# A nanobody on the surface of a lipocalin-like protein

The target is a lipocalin-like protein from Flavobacteriaceae, possibly one domain of a longer chain. The surface our nanobody covers spans several strands, nearby loops and a helical stretch, mixing aromatic and aliphatic side chains with polar and acidic ones.

Target sequence: MLITAQEKECFDIKNGKFKYLDSQSNEFIVKRIDSIQVDSCTTVNFVYHSKIHWKSECEYEMTVFKVNDSLYNQILGNVFEFKIMSIENNKIKLKTKTVNKKREMEYIMNILD

Starting nanobody: EVQLVESGGGLVQTGDSLRLSCAASGSISDYLAMAWFRQAPGKQRELVARVLSDGSTDYADFAKVRFTISRDTAKQTVYLQMSSLRPEDTAVYYCAVFRSISIYWGQGTQVTVSS

Modelled complex:
């Protein structure tokens, strides 16, 4: 007998708390509420706020509109595009384009709540 | 990809000076800042000084008088000149490069200031 639990779908993660590590092992805590996302680095004082625009069920754009340090003013207005590839075992696999748009990059975001 | 190599740490006495160096390899043509951070045992990593891509500098309050950050853009190298060292300056000193939302770290160099 196969017992399967339904994994979360893209609608289920429109709000929540998440965590990811970048390629240098910098940890970011992510809070998403009502199309506002706040990314907070846990190793240095870096916080940025973004607006989320869902292009489809599992695709969204993220536009940076606030930073906590004028060092980061140049990233204001930047748009990042994401596609949710899977949501399994409280892990969201995401694809995004690099700044140069030469290749797609993959990220794993862990669901915390 | 950016790789950072720090050097110049060591054991010194109170009142001594040290010069730290950090050389970056790889492309950093679009970086926001190069910086020095430090981390003492049991404490969070804290900014010491940074130099922005336009050459302007920022210092933590404890570093404003005693430390000087500088850079050699041709060599992609940032320096931290530390003067009048005190035991509370004992920490691992880390080089960092800020590019877009990415933070690249060196391995760290130990500075130990004996009383």

Residues are numbered sequentially along each chain, without an antibody numbering scheme. Every structure and binding verdict here is a prediction, and none has been checked by experiment. Each step makes one or more substitutions in the template, the best design so far, which carries on unchanged unless a variant beats it.

## CDR3 and the CDR2 arginine

The first step is I101M in the binder's CDR3, where Ile101 rests against the target's Phe46 and Ile75. With I101M in place, the binder is predicted to outbind the template. Methionine keeps both contacts and adds target Tyr48 and Phe80, while binder Ser102 gains hydrogen bonds to target Asp22 and Asn26. The longer, flexible chain probably fills this hydrophobic patch better. This variant becomes the template.

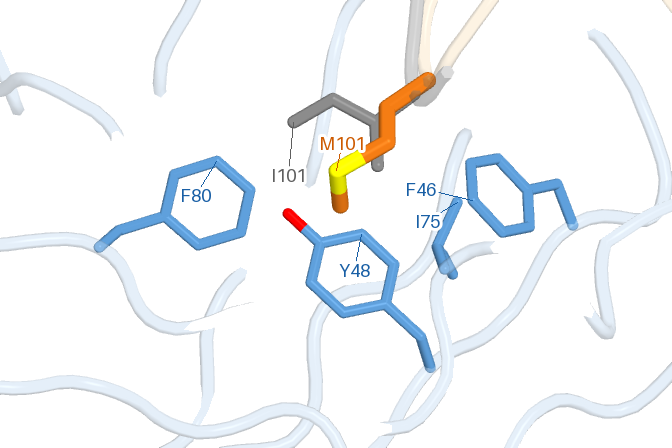
I101M beside target Phe46, Tyr48, Ile75 and Phe80, with the old side chain gray, the new one orange and target residues blue. These views use one predicted model apiece and draw its polar contacts as dashes; only those that persist from model to model count as bonds in the text.

R50S replaces a CDR2 arginine that forms a salt bridge with target Asp69 and touches Leu71. The bottom line is much poorer predicted binding. Serine still meets Leu71, but the bridge is gone and the nanobody shifts, with binder Leu32 and Ala33 losing Leu71 as other contacts form. The charge pair may help fix the pose.

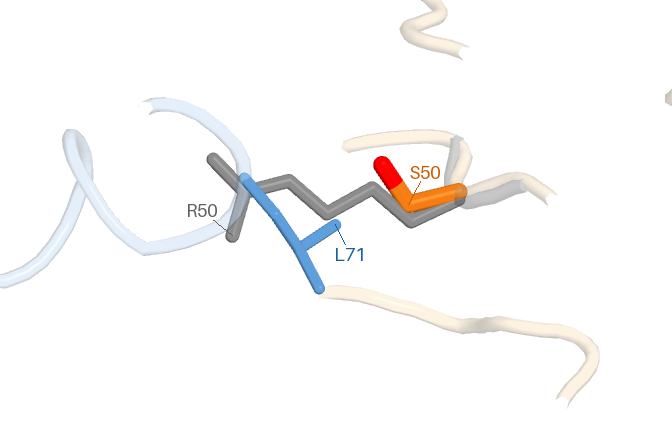
R50S near target Leu71, with the earlier binder superimposed on the new pose.

F98Y, I103T and Y104Q come together in CDR3. Phe98 touches target Val44, Leu71 and Tyr72; Ile103 lies against Val44 and Asn26, hydrogen-bonding to the latter through its backbone; Tyr104 rests on Gln24. If tested, the trio should come out ahead of the template. Tyr98 keeps Leu71 and Tyr72, Thr103 keeps Val44 and the backbone bond, and Gln104 stays on Gln24. Binder Ser100 gains a backbone hydrogen bond to target Gln74, and framework Trp105 reaches target Thr43. No single substitution can take the credit, and all three enter the template.

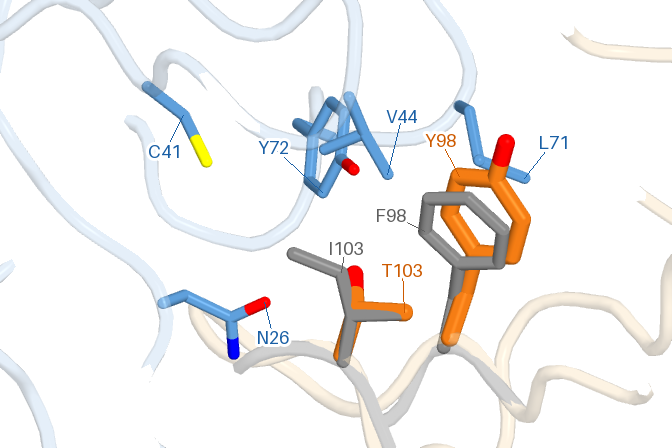
I103T and F98Y with target Asn26, Val44, Leu71 and Tyr72.

## CDR1 and CDR3 around Leu71 and Tyr72

Next come L32Y, T103L and Q104L. In CDR1, Leu32 touches target Leu71, Tyr72 and Gln74, while Thr103 holds Asn26 and Val44, and Gln104 meets Gln24. This variant is modelled to bind far less strongly than the template. Tyr32 loses Leu71 and Leu103 loses Val44, though Leu104 keeps Gln24. The new Ser100 and Trp105 contacts vanish too. Lost hydrophobic packing is a plausible cause, but the blame cannot be divided.

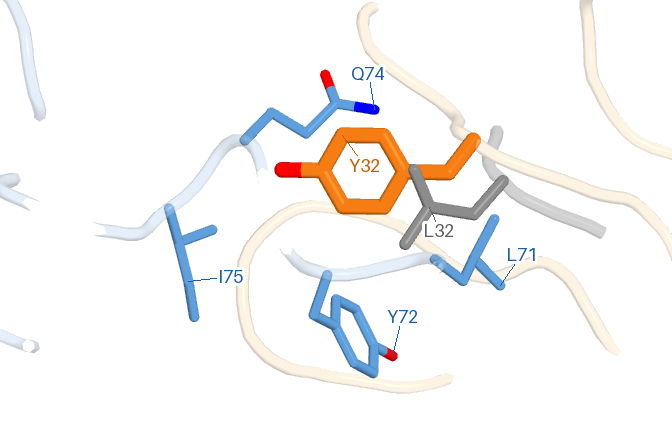
L32Y with target Leu71, Tyr72, Gln74 and Ile75.

A33P changes a CDR1 alanine that sits against target Leu71. The way I read the prediction, it is a large loss for binding. No reliable bound arrangement emerges. Proline removes a backbone NH and restricts the chain, which may distort this end of the loop.

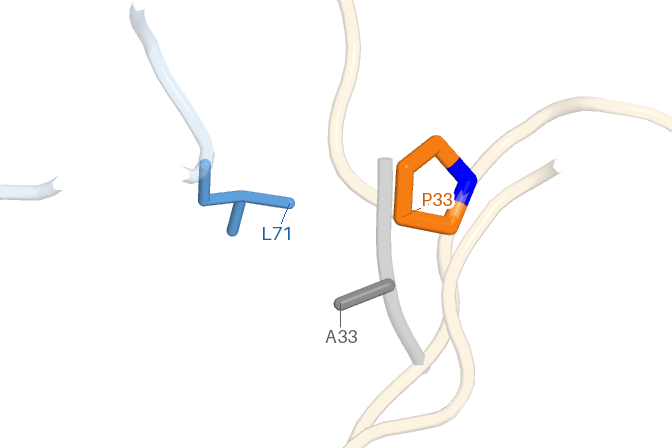
A33P next to target Leu71.

The next step combines L32I, M101I and T103N. Leu32 touches target Leu71, Tyr72 and Gln74; Met101 meets Tyr48, Ile75 and Phe80 in this template; Thr103 holds Asn26 and Val44. The combination is a large computed loss for binding. Ile32 gives up Tyr72, Ile101 trades Phe80 for Phe46, and Asn103 leaves Val44 while hydrogen-bonding to Tyr72. Binder Ser102 also loses its bond to Asn26. One new polar contact apparently cannot offset these losses.

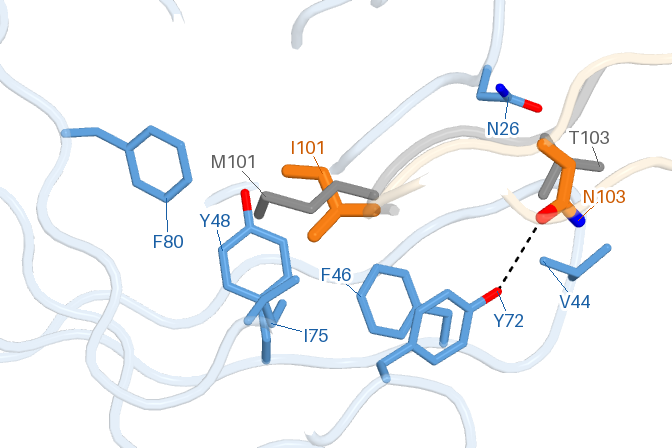
M101I and T103N among target Asn26, Val44, Phe46, Tyr48, Tyr72, Ile75 and Phe80.

R50W puts tryptophan where the binder's arginine pairs with target Asp69. With it in place, the binder is predicted to underperform the template badly. The model finds no convincing pose, and a bulky neutral ring has no charge to offer the aspartate.

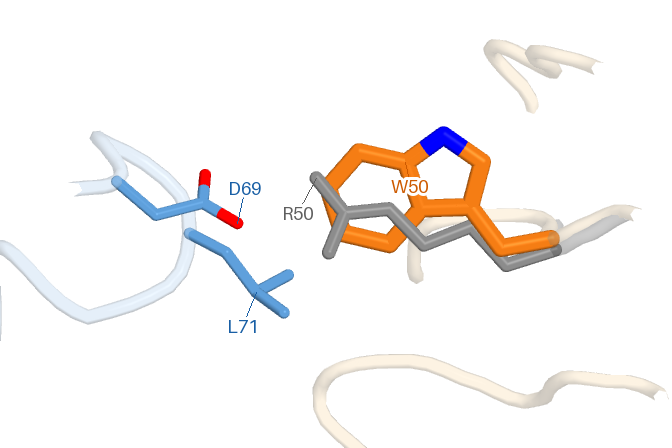
R50W near target Asp69 and Leu71, with the variant laid onto the template's pose.

L32P alters the CDR1 leucine that spans target Leu71, Tyr72 and Gln74. The bottom line is poorer predicted binding. Pro32 retains only Leu71, and binder Trp105 loses Thr43. Proline's compact ring probably lacks the reach to cover all three neighbors.

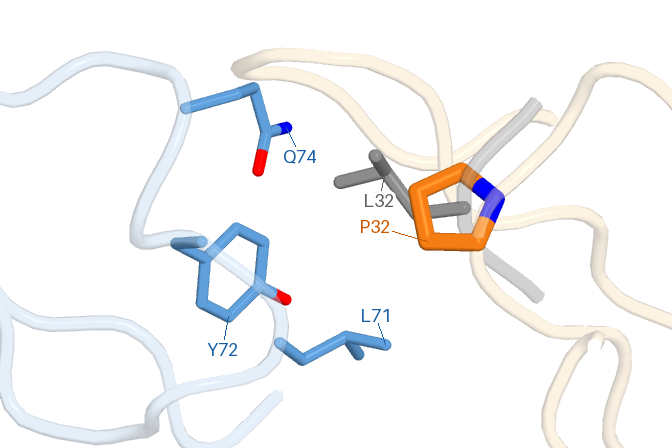
L32P with target Leu71, Tyr72 and Gln74.

## CDR3 between Tyr72 and Gln24

R99D, T103L and Q104H arrive together. Arg99 only grazes target Tyr72, Thr103 holds Asn26 and Val44, and Gln104 rests on Gln24. If tested, this set should finish far behind the template. Hydrogen bonds appear from the backbones of Asp99 and Ser102 to Tyr72, and from His104 to Gln24. Yet Leu103 again misses Val44, and the Ser100 bond to Gln74 and Trp105 contact with Thr43 disappear. Extra hydrogen bonds need not mean a better fit, though no one substitution is singled out.

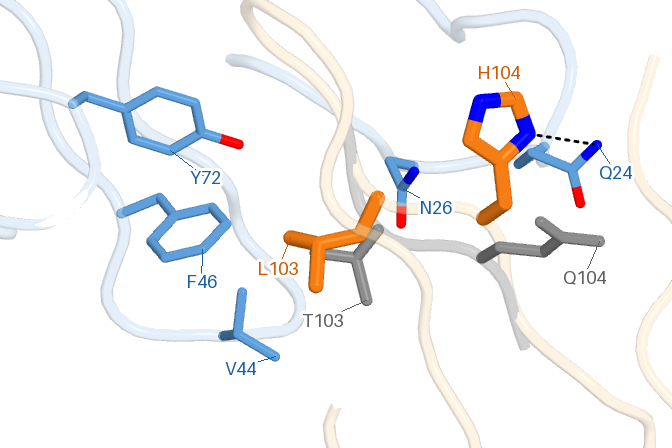
T103L and Q104H with target Gln24, Asn26, Val44, Phe46 and Tyr72.

Y98E replaces the CDR3 ring lying against target Leu71 and Tyr72. The variant is expected to bind much less strongly than the template. Glu98 keeps only Leu71, and binder Ser100, Thr103 and Trp105 lose Gln74, Val44 and Thr43 respectively. A carboxylate likely suits this hydrophobic spot poorly, and the ring may also brace the loop.

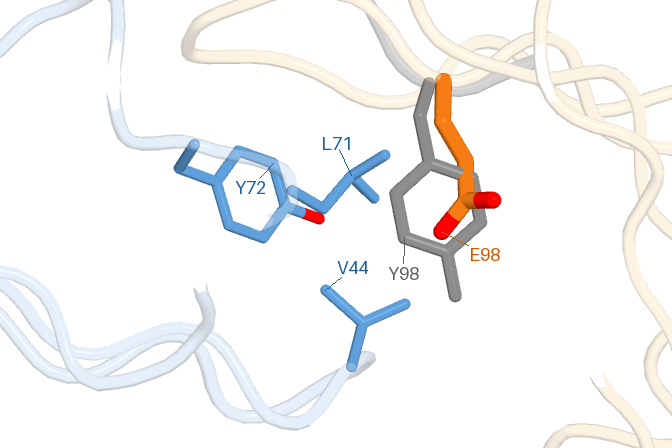
Y98E with target Val44, Leu71 and Tyr72.

Q104Y restores the starting residue where the binder's glutamine touches target Gln24. I read it as a gain in predicted binding. Tyr104 meets the same partner, and Ser100 actually loses its bond to Gln74, so the contacts alone do not explain the gain. A flat ring may simply cover Gln24 better. This variant becomes the template.

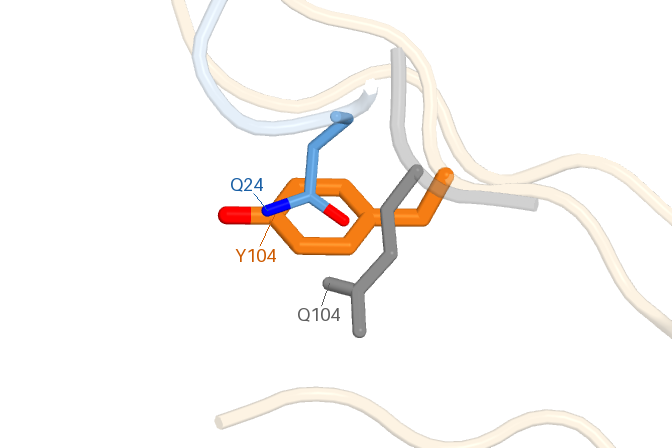
Q104Y against target Gln24.

T103A trims the threonine that touches target Val44 and bonds to Asn26 through its backbone. It is a large modelled loss for binding. Alanine keeps the backbone bond but no longer reaches Val44. Leucine and asparagine also missed Val44, whereas isoleucine and threonine touch it, suggesting that branching close to the backbone matters.

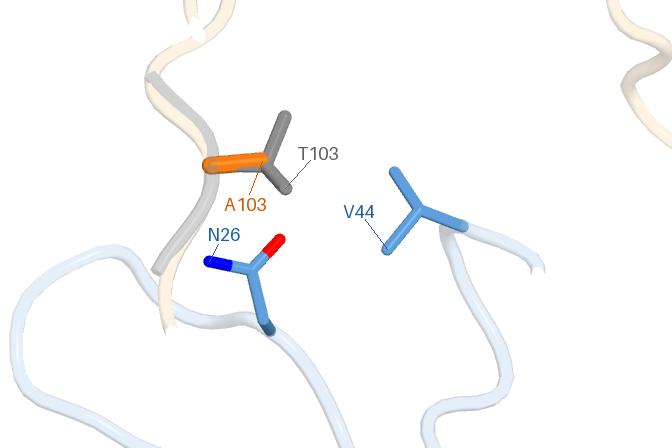
T103A with target Asn26 and Val44.

## The contacts at Asp69 and Gln24

R50N swaps the binder's partner for target Asp69 for an amide. With R50N in place, the binder is predicted to fall far short of the template. No dependable pose is found. Asparagine can hydrogen-bond, but is probably too short and carries no charge.

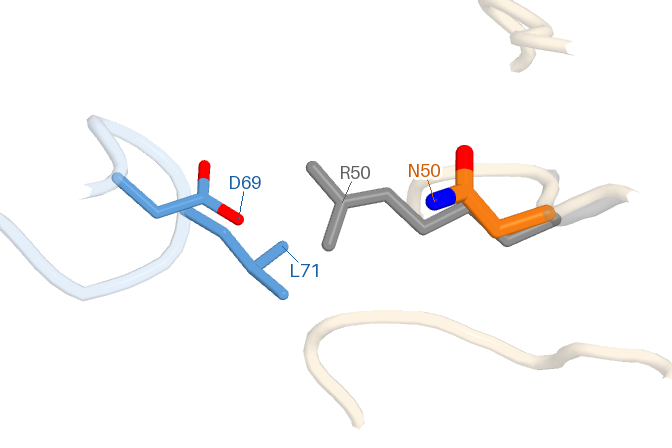
R50N near target Asp69 and Leu71, shown on the template's pose.

R50K exchanges the same salt-bridging arginine for another positive residue. The bottom line is far poorer predicted binding. The model again cannot place the nanobody with confidence, so charge alone seems insufficient. Target Asp69 may need arginine's reach and its flat guanidinium group, which can donate paired hydrogen bonds.

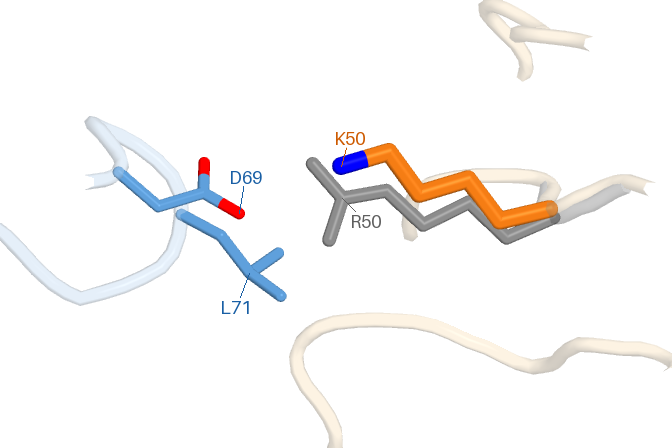
R50K near target Asp69 and Leu71, superimposed on the template's pose.

Y104W enlarges the CDR3 ring resting on target Gln24. If tested, it should come out about level with the template. Tryptophan touches the same residue and adds no partner, suggesting that either ring covers it adequately. The template keeps tyrosine.

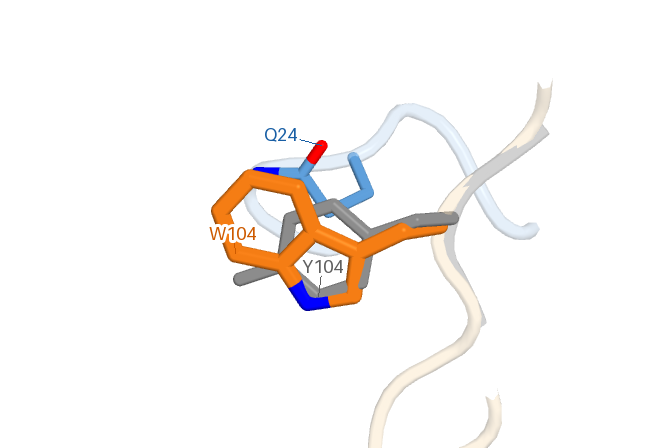
Y104W against target Gln24.

## Across the CDR loops

R50L, S100H and Y104R are made together. Arg50 pairs with target Asp69, Ser100 brushes Tyr72 and Gln74, and Tyr104 lies on Gln24. The variant is computed to bind far less strongly than the template. It has no trustworthy pose. Losing Arg50 could account for that by itself, so we learn little about the other two substitutions.

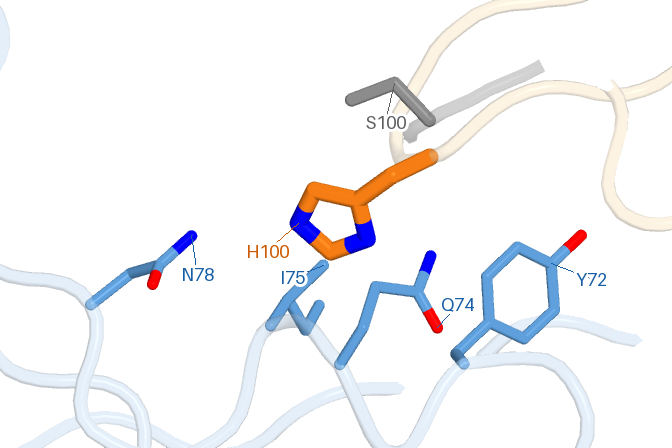
S100H near target Tyr72, Gln74, Ile75 and Asn78, shown on the template's pose.

L32Y, R50H and M101Y touch all three CDRs. Leu32 covers target Leu71, Tyr72 and Gln74; Arg50 bridges to Asp69; Met101 contacts Phe46, Tyr48, Ile75 and Phe80. As I read the prediction, this is a large loss for binding. No credible complex emerges. The tyrosines may crowd their sites, but the missing arginine is again explanation enough.

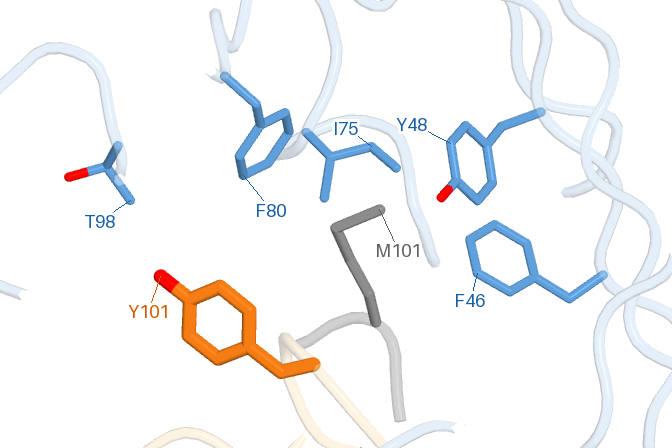
M101Y near target Phe46, Tyr48, Ile75 and Phe80, laid onto the template's pose.

## What this surface wants

The best design is the template left by Q104Y, differing from the start by F98Y, I101M and I103T. It is predicted to bind far better than the starting nanobody, with a confidently modelled interface.

Final nanobody: EVQLVESGGGLVQTGDSLRLSCAASGSISDYLAMAWFRQAPGKQRELVARVLSDGSTDYADFAKVRFTISRDTAKQTVYLQMSSLRPEDTAVYYCAVYRSMSTYWGQGTQVTVSS

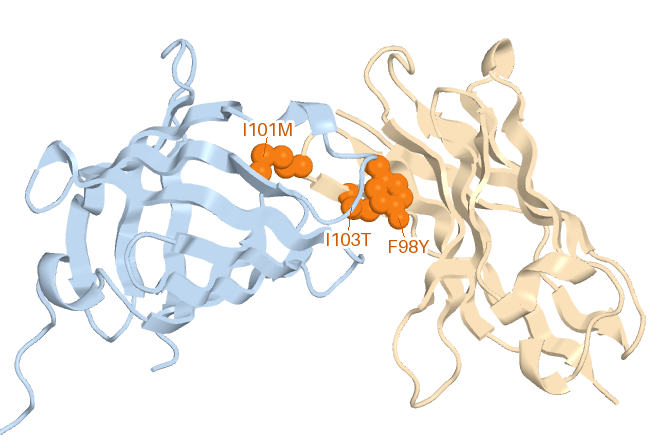
The final complex, with the target pale blue, the binder pale orange and side chains that differ from the start as orange spheres.

The predictions favor arginine at binder position 50, opposite target Asp69, and even lysine does not stand in for it. Around target Leu71 and Tyr72, they favor leucine at 32, alanine at 33 and an aromatic ring at 98. Flexible, hydrophobic methionine at 101 suits the patch formed by target Phe46, Tyr48, Ile75 and Phe80.

Further along CDR3, the preferred model has Ser102 hydrogen-bonded to target Asp22 and Asn26, a branched threonine at 103 against Val44, and tyrosine at 104 on Gln24, where tryptophan does about as well. Framework Phe37 and Trp105 also touch Val44, and CDR2 Leu52 meets Leu71, though none of these was varied.

The predictions argue against replacing Arg50, putting proline at 32 or 33, placing an acid at 98, or choosing a residue at 103 that loses touch with target Val44.